# A minibinder for bacterial chorismate mutase

The binder covers a patch of bacterial chorismate mutase where a loop runs into a helix, with a second helix alongside. Leucine, proline and tryptophan offer nonpolar surface there, among charged glutamates and arginines.

Target sequence: MNGGRGAGAGERPRPDPPGATDGGVTELRERIGAVDREILDAVARRLELARRIGARKRDAASATLDPEREAAVIRRAVETGRELGLPAEAVRELFWTLVGLCRSAQLDSG

Starting binder, 79 residues: SRAARRAALRRRYRAKVEPIKERIIAIYRSPDSRSPASKAELRRLRDELERVQPEFSGSDRLADLIDFLIRFASEILNR

Backbone model:
């Protein structure tokens, strides 16, 4: 027929794009989602390293839980976070959870 | 001197806190860590850490380590 593509498709009202009525908040939330994936990827890599450390400690018969080392990791994270402009207590809470997760992975892999 | 004070603080930590840390670790690794007896001991150990912690206010590092141990004991108690 003519070059007019399916007439109904071109005539249907289009809904507003999601970001058009919220000042771009939807787009920023999508970008946050991409950052969340990066964070989870780093956590997964850290867990894999913790499992490898656990295996090495068992091979060397040195699988001792080490709270001083874990506390030192948290202190360093707080110091690094300060350089990045992150609140100290938030970083401490984040790394408390992360260190505990990795401790479990380190112990369970044996 | 500052060096003497830091050394005395480290010696006090080794005398008062390290045995508590070692006992908490032993309970954590124990198969009966959730028993009423183990929990009663963990509460006593945590209370002792809280009681001695002010002695270490002169070292942020040691105070943070004692905070870590207090929180660690609390998490075991909640398992």
């Amino acid at each position: 027929m003519n070059g007019g593509r399916g007439a109904g498709a071109g005539e249907r009202p289009r809904p507003d794009p999601p970001g058009a009525t919220d000042g771009g908040v939807t787009e920023l939330r999508e970008r946050i989602g991409a950052v969340d994936r990066e964070i989870l990827d780093a956590v997964a890599r850290r867990l894999e390293l913790a499992r490898r450390i656990g295996a090495r400690k068992r091979d060397a018969a040195s699988a001792t839980l080490d709270p001083e080392r874990e506390a030192a990791v948290i202190r360093r994270a707080v110091e690094t976070g300060r350089e990045l402009g992150l609140p100290a207590e938030a970083v401490r809470e984040l790394f408390w959870t992360l260190v505990g997760l990795c401790r479990s992975a380190q112990l369970d892999s044996g | 001197s500052r060096a003497a004070r830091r050394a005395a603080l480290r010696r006090r930590y080794r005398a008062k806190v390290e045995p508590i840390k070692e006992r908490i670790i032993a309970i954590y690794r124990s198969p009966d860590s959730r028993s009423p007896a183990s929990k009663a001991e963990l509460r006593r150990l945590r209370d002792e850490l809280e009681r001695v912690q002010p002695e270490f206010s002169g070292s942020d590092r040691l105070a943070d380590l004692i905070d870590f141990l207090i929180r660690f004991a609390s998490e075991i108690l909640n398992r």

All structures here are computer models, and each effect on binding is predicted by scoring them, not measured.

The binder, whose starting sequence is the first baseline, meets the target with helices 1 and 3. Every swap is in the binder, and only a design that improves on the baseline replaces it.

## R61E and F68Y

With R61E and F68Y in helix 3, predicted binding is weaker. Tyrosine keeps the ring's packing and adds hydrogen bonds to target E70 and R103, while glutamate largely loses arginine's contact with target R75. New hydrogen bonds thus guarantee no gain, although either swap could be responsible.

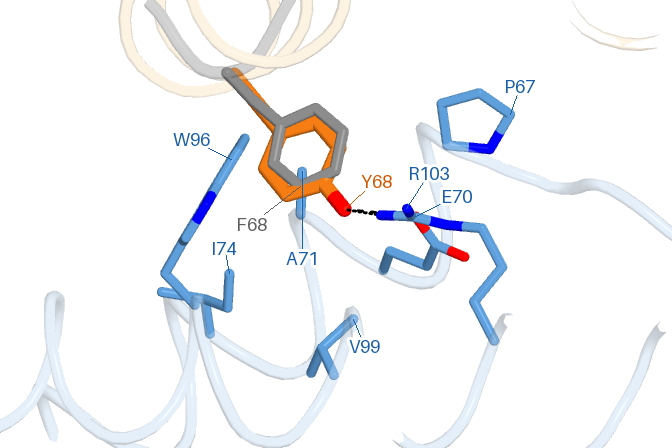
F68Y, with the old side chain gray and the new orange, among blue target residues including E70, W96 and R103. Throughout, dashed lines are the polar contacts of just the one model drawn; the text follows the consensus of the predictions, so the two can differ.

## Y28F and R71L

The design carrying Y28F and R71L is inferior by the score. On helix 1, the ring still rests against target L65, R103 and L107. On helix 3, leucine retains contact with target W96 but cannot form arginine's salt bridge to target E93, the likelier cost.

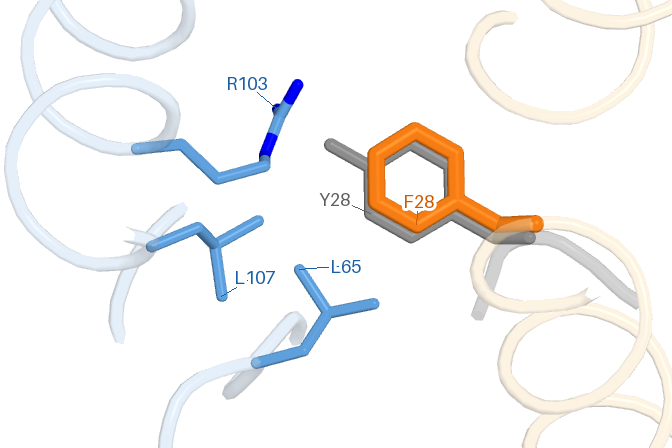
Y28F beside target L65, R103 and L107.

## E18L and S30G

Together, E18L and S30G leave predicted binding about the same. Leucine removes a helix 1 negative charge near target E68 but finds no lasting contact. Binder loop position 30 has none before or after.

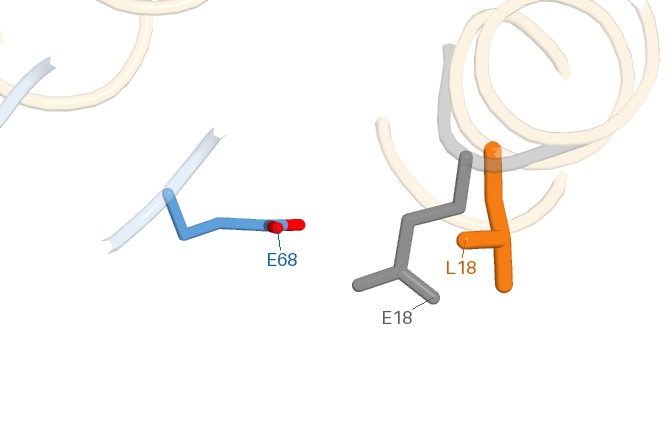
E18L and target E68.

## L65F and F72Y

Predicted binding weakens with L65F and F72Y, both in helix 3. Phenylalanine extends leucine's contact with target E68 to P67 and A71, but tyrosine loses target L65. The salt bridge from binder D64 to target R75 also disappears, suggesting that added bulk shifts the helix.

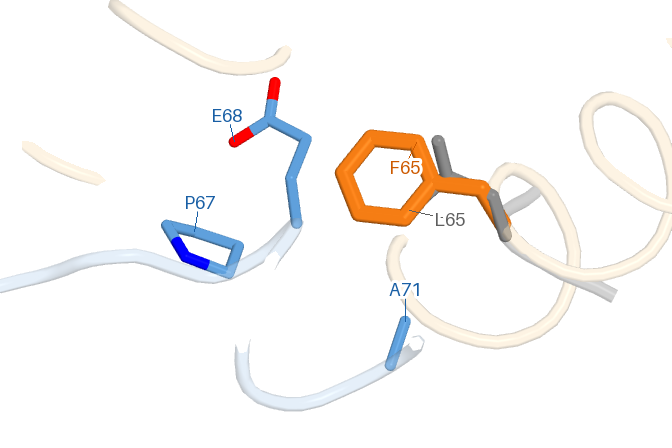
Binder L65F against target P67, E68 and A71.

## R29D and L65T

R29D with L65T is superior by the score and becomes the baseline. Compact threonine touches target P67 as well as E68, and binder F68 now reaches target L65. Position 29 on binder helix 1 only grazes the target with either side chain. Closer seating of helix 3 may explain the gain, but neither swap is tested alone.

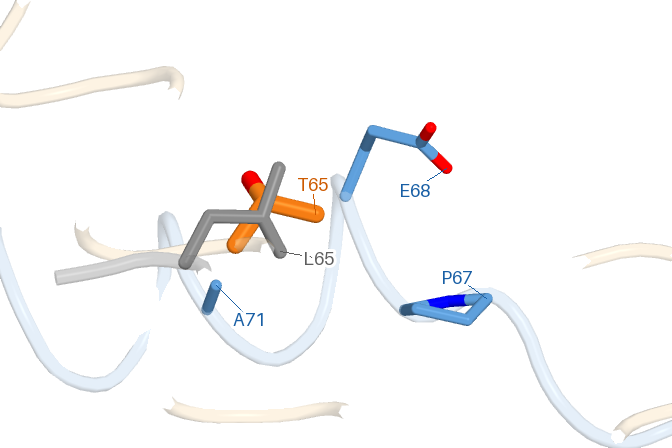
Binder L65T against target P67, E68 and A71.

## D29Q and E75Q

Swapping in D29Q and E75Q makes little difference to the score. Binder position 29 stays marginal. On helix 3, Q75 lies against target W96 without glutamate's hydrogen bond, so that bond appears dispensable here.

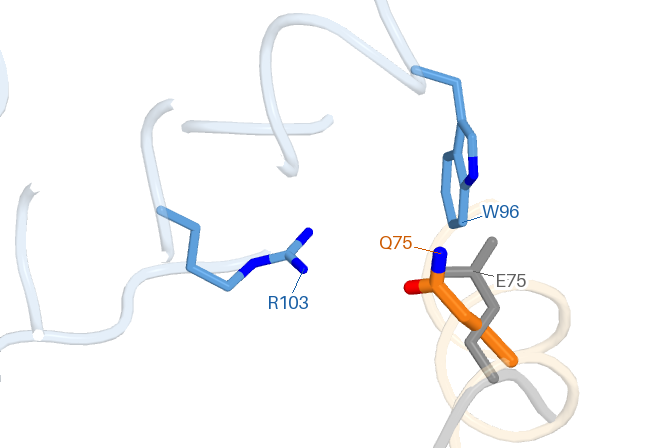
E75Q near target W96 and R103.

## F72Y and E75S

Predicted binding is far weaker with F72Y and E75S. Tyrosine again gives up target L65, this time meeting P67, and short serine scarcely reaches target W96, which glutamate both covers and hydrogen-bonds. Uncovering two nonpolar side chains plausibly accounts for the drop.

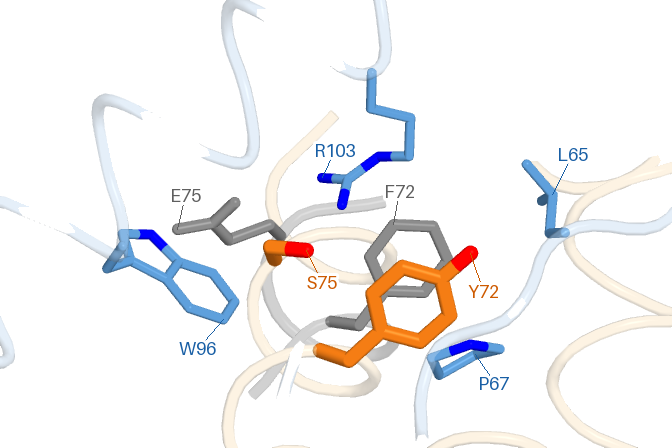
F72Y and E75S with target L65, P67, W96 and R103.

## K21Y and I25L

The helix 1 swaps K21Y and I25L give a design far inferior by the score. Lysine's salt bridge to target E68 goes, as does the hydrogen bond from binder Y13. Leucine keeps target L65 but loses P67. New salt bridges from binder R10 and R61 to target E68 apparently cannot compensate.

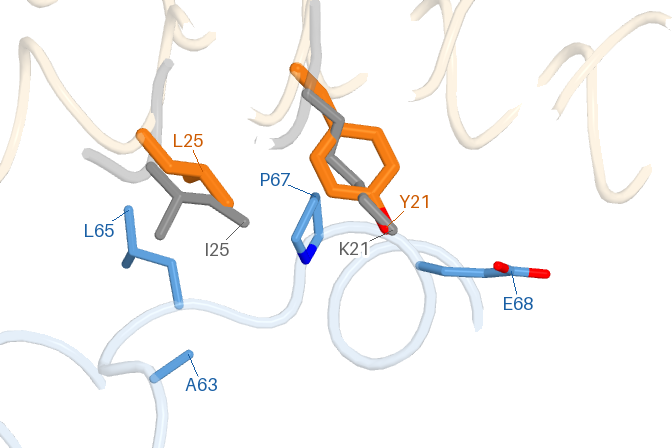
K21Y and I25L facing target A63, L65, P67 and E68.

## R71K and E75L

R71K and E75L weaken predicted binding. Both new side chains touch target W96, but the hydrogen bond to it and the salt bridge to target E93 are lost. Lysine preserves the charge, yet may lack the reach and geometry of arginine's guanidinium group.

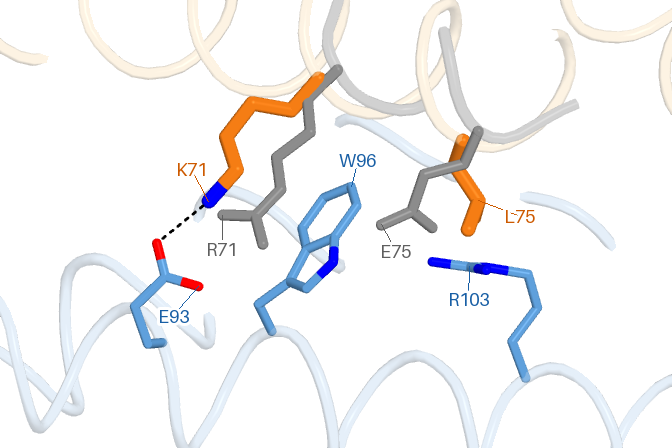
R71K and E75L near target E93, W96 and R103.

## D60E and F72I

Predicted binding is stronger with D60E and F72I in helix 3, and both join the baseline. Isoleucine holds target L65 and trades R103 for W96, a reasonable partner for a hydrocarbon side chain. Binder Y28 and D29 now engage target T64, the latter through hydrogen bonds. These gains seem to outweigh losing binder D60's salt bridge to target R75 and some packing by binder F68.

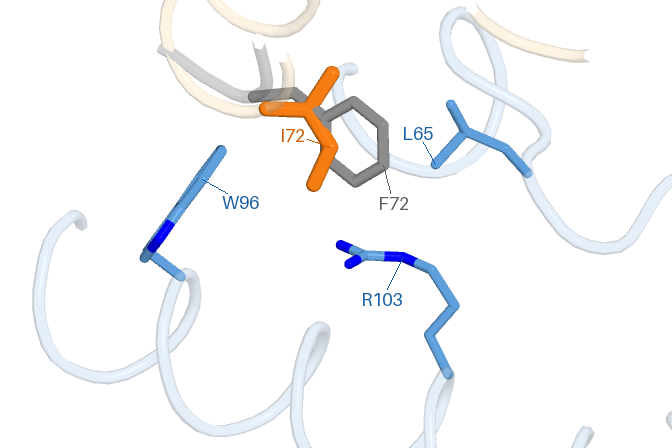
F72I among target L65, W96 and R103.

## D29Q and R44A

By the score, D29Q with R44A is inferior. Glutamine preserves the hydrogen bonds to target T64, and position 44 on binder helix 2 makes no lasting contact either way. The cost may be indirect: binder Y28 parts from target T64, and binder I72 from target L65.

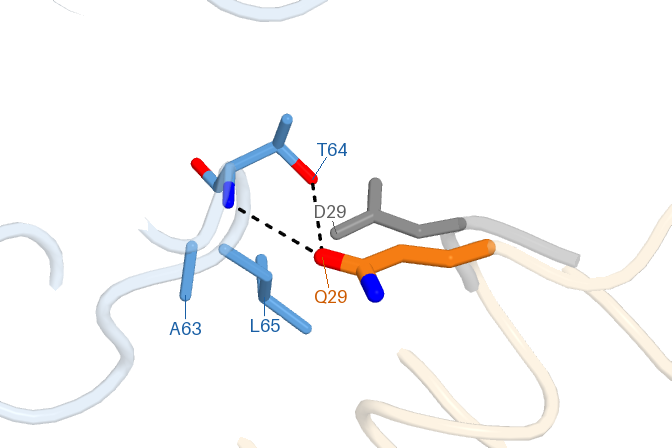
D29Q beside target A63, T64 and L65.

## R61E and E75Q

The design with R61E and E75Q scores about level with the baseline. Their respective contacts with target R75 and W96 fade, while binder F68 regains target I74. Neither original side chain seems essential in this setting.

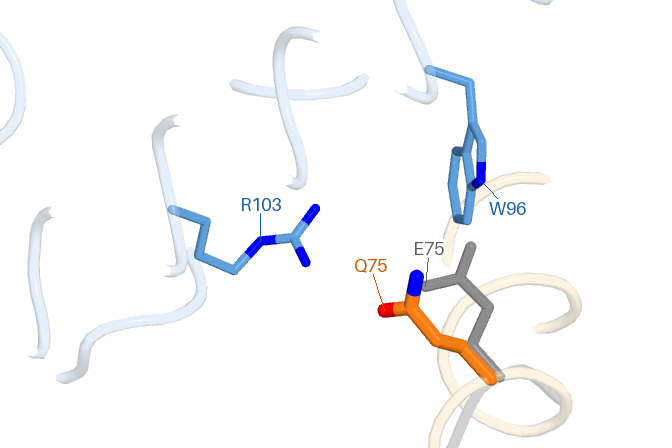
E75Q beside target W96 and R103.

## I25V and I76M

I25V and I76M strengthen predicted binding, and both are carried forward. Valine, one carbon smaller, keeps isoleucine's packing against target L65 and P67. Position 76 on binder helix 3 has no stable target contact before or after. The contacts do not explain this gain.

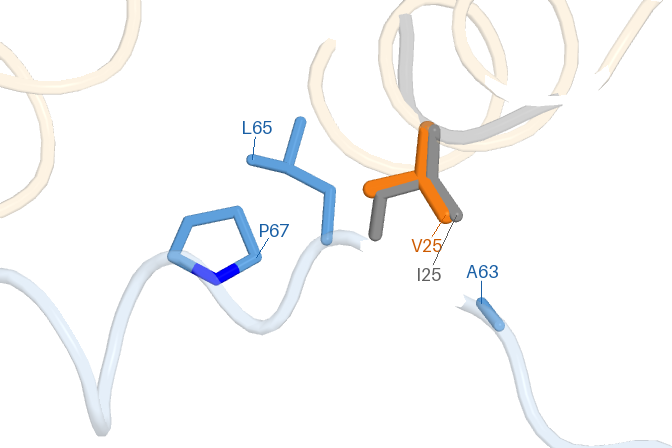
I25V facing target A63, L65 and P67.

## R71Y and E75K

With R71Y and E75K, predicted binding is much weaker. Tyrosine stays on target W96 but forfeits the salt bridge to E93. Lysine makes none of glutamate's contacts, and binder I72 also leaves target W96, probably leaving the indole poorly covered.

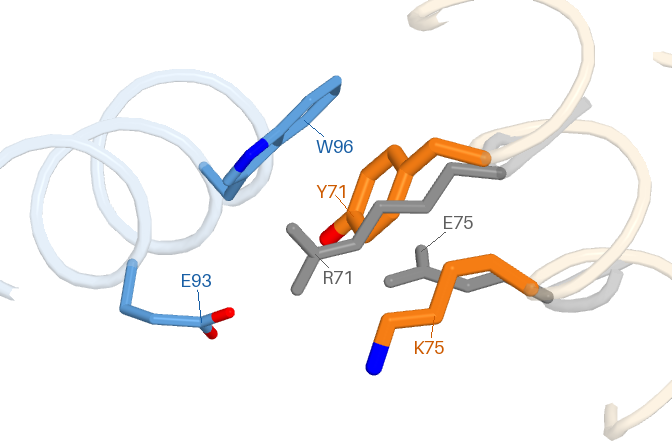
R71Y and E75K with target E93 and W96.

## T65N and L69E

T65N plus L69E is far inferior by the score. In the baseline, both helix 3 positions lie against target P67. The variant cannot be placed reliably, so its contacts are unknown, though burying a carboxylate against proline would likely be costly.

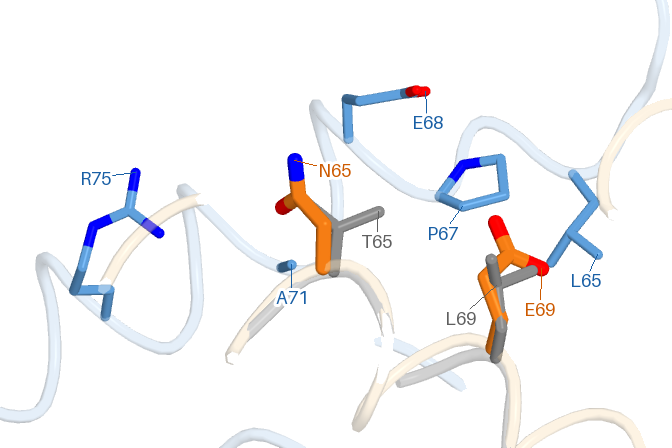
T65N and L69E, laid onto the baseline's pose, near target L65, P67, E68, A71 and R75.

## K21E and F68N

Much weaker predicted binding follows K21E and F68N. Glutamate replaces the salt bridge to target E68 with a charge of the same sign. Asparagine hydrogen-bonds to target E70 and the P67 backbone, but abandons the ring's broad packing across target L65, P67, A71 and W96. Either loss could matter.

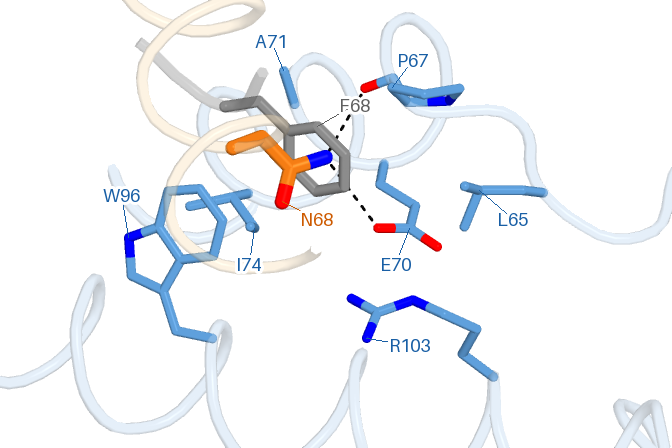
F68N among target residues including L65, P67, E70 and W96.

## R71V and E75Y

The score ranks R71V with E75Y as far inferior. Valine touches target W96 but offers E93 no charge, and tyrosine loses glutamate's hold on that tryptophan. Every design replacing binder R71 loses the salt bridge and fares worse, which suggests it matters, although each carries a second swap.

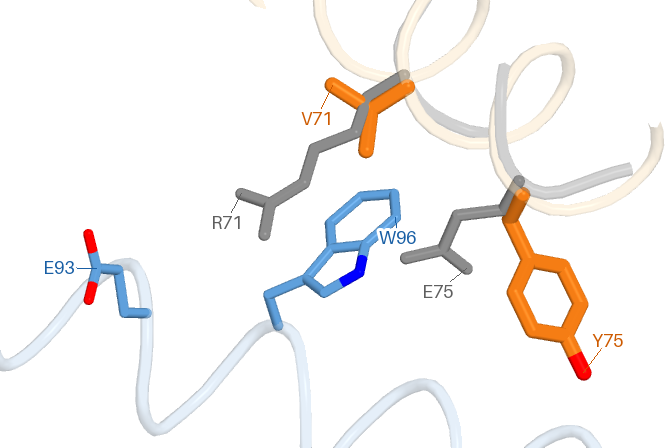
R71V and E75Y with target E93 and W96.

## The resulting design

The best design carries I25V, R29D, D60E, L65T, F72I and I76M. It is far superior to the start by the score, and its interface is modelled with confidence.

Final sequence: SRAARRAALRRRYRAKVEPIKERIVAIYDSPDSRSPASKAELRRLRDELERVQPEFSGSERLADTIDFLIRIASEMLNR

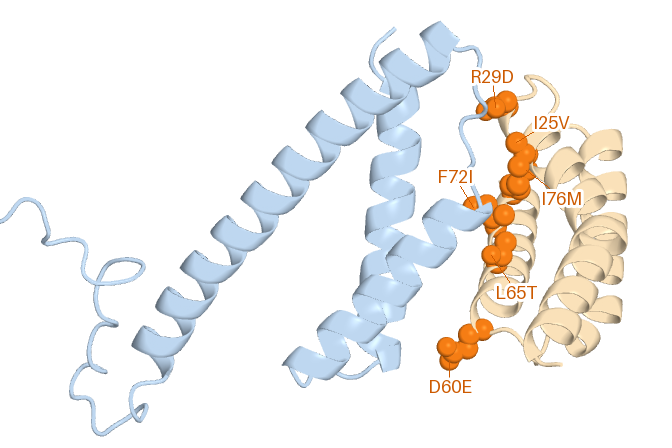
The final complex, with the target pale blue, the binder pale orange and the changed side chains as orange spheres.

## What this target wants

The predictions favor nonpolar cover for target L65, P67 and W96, supplied by binder F68, aliphatic V25, L69 and I72, and compact T65. Binder Y28 adds a ring against the target loop and R103.

Around this core, they favor matched polar partners: binder K21 and Y13 for target E68, binder R71 for target E93, binder D64 for target R75, and binder D29 for target T64. Beside target W96, binder position 75 accepts glutamate or glutamine.

Since the swaps come in pairs, what to avoid is an inference. The predictions disfavor binders that replace K21 or R71, add a hydroxyl to a ring at 68 or 72, put a bulky ring at 65, or exchange the nonpolar packing at 68 and 69 for polar groups.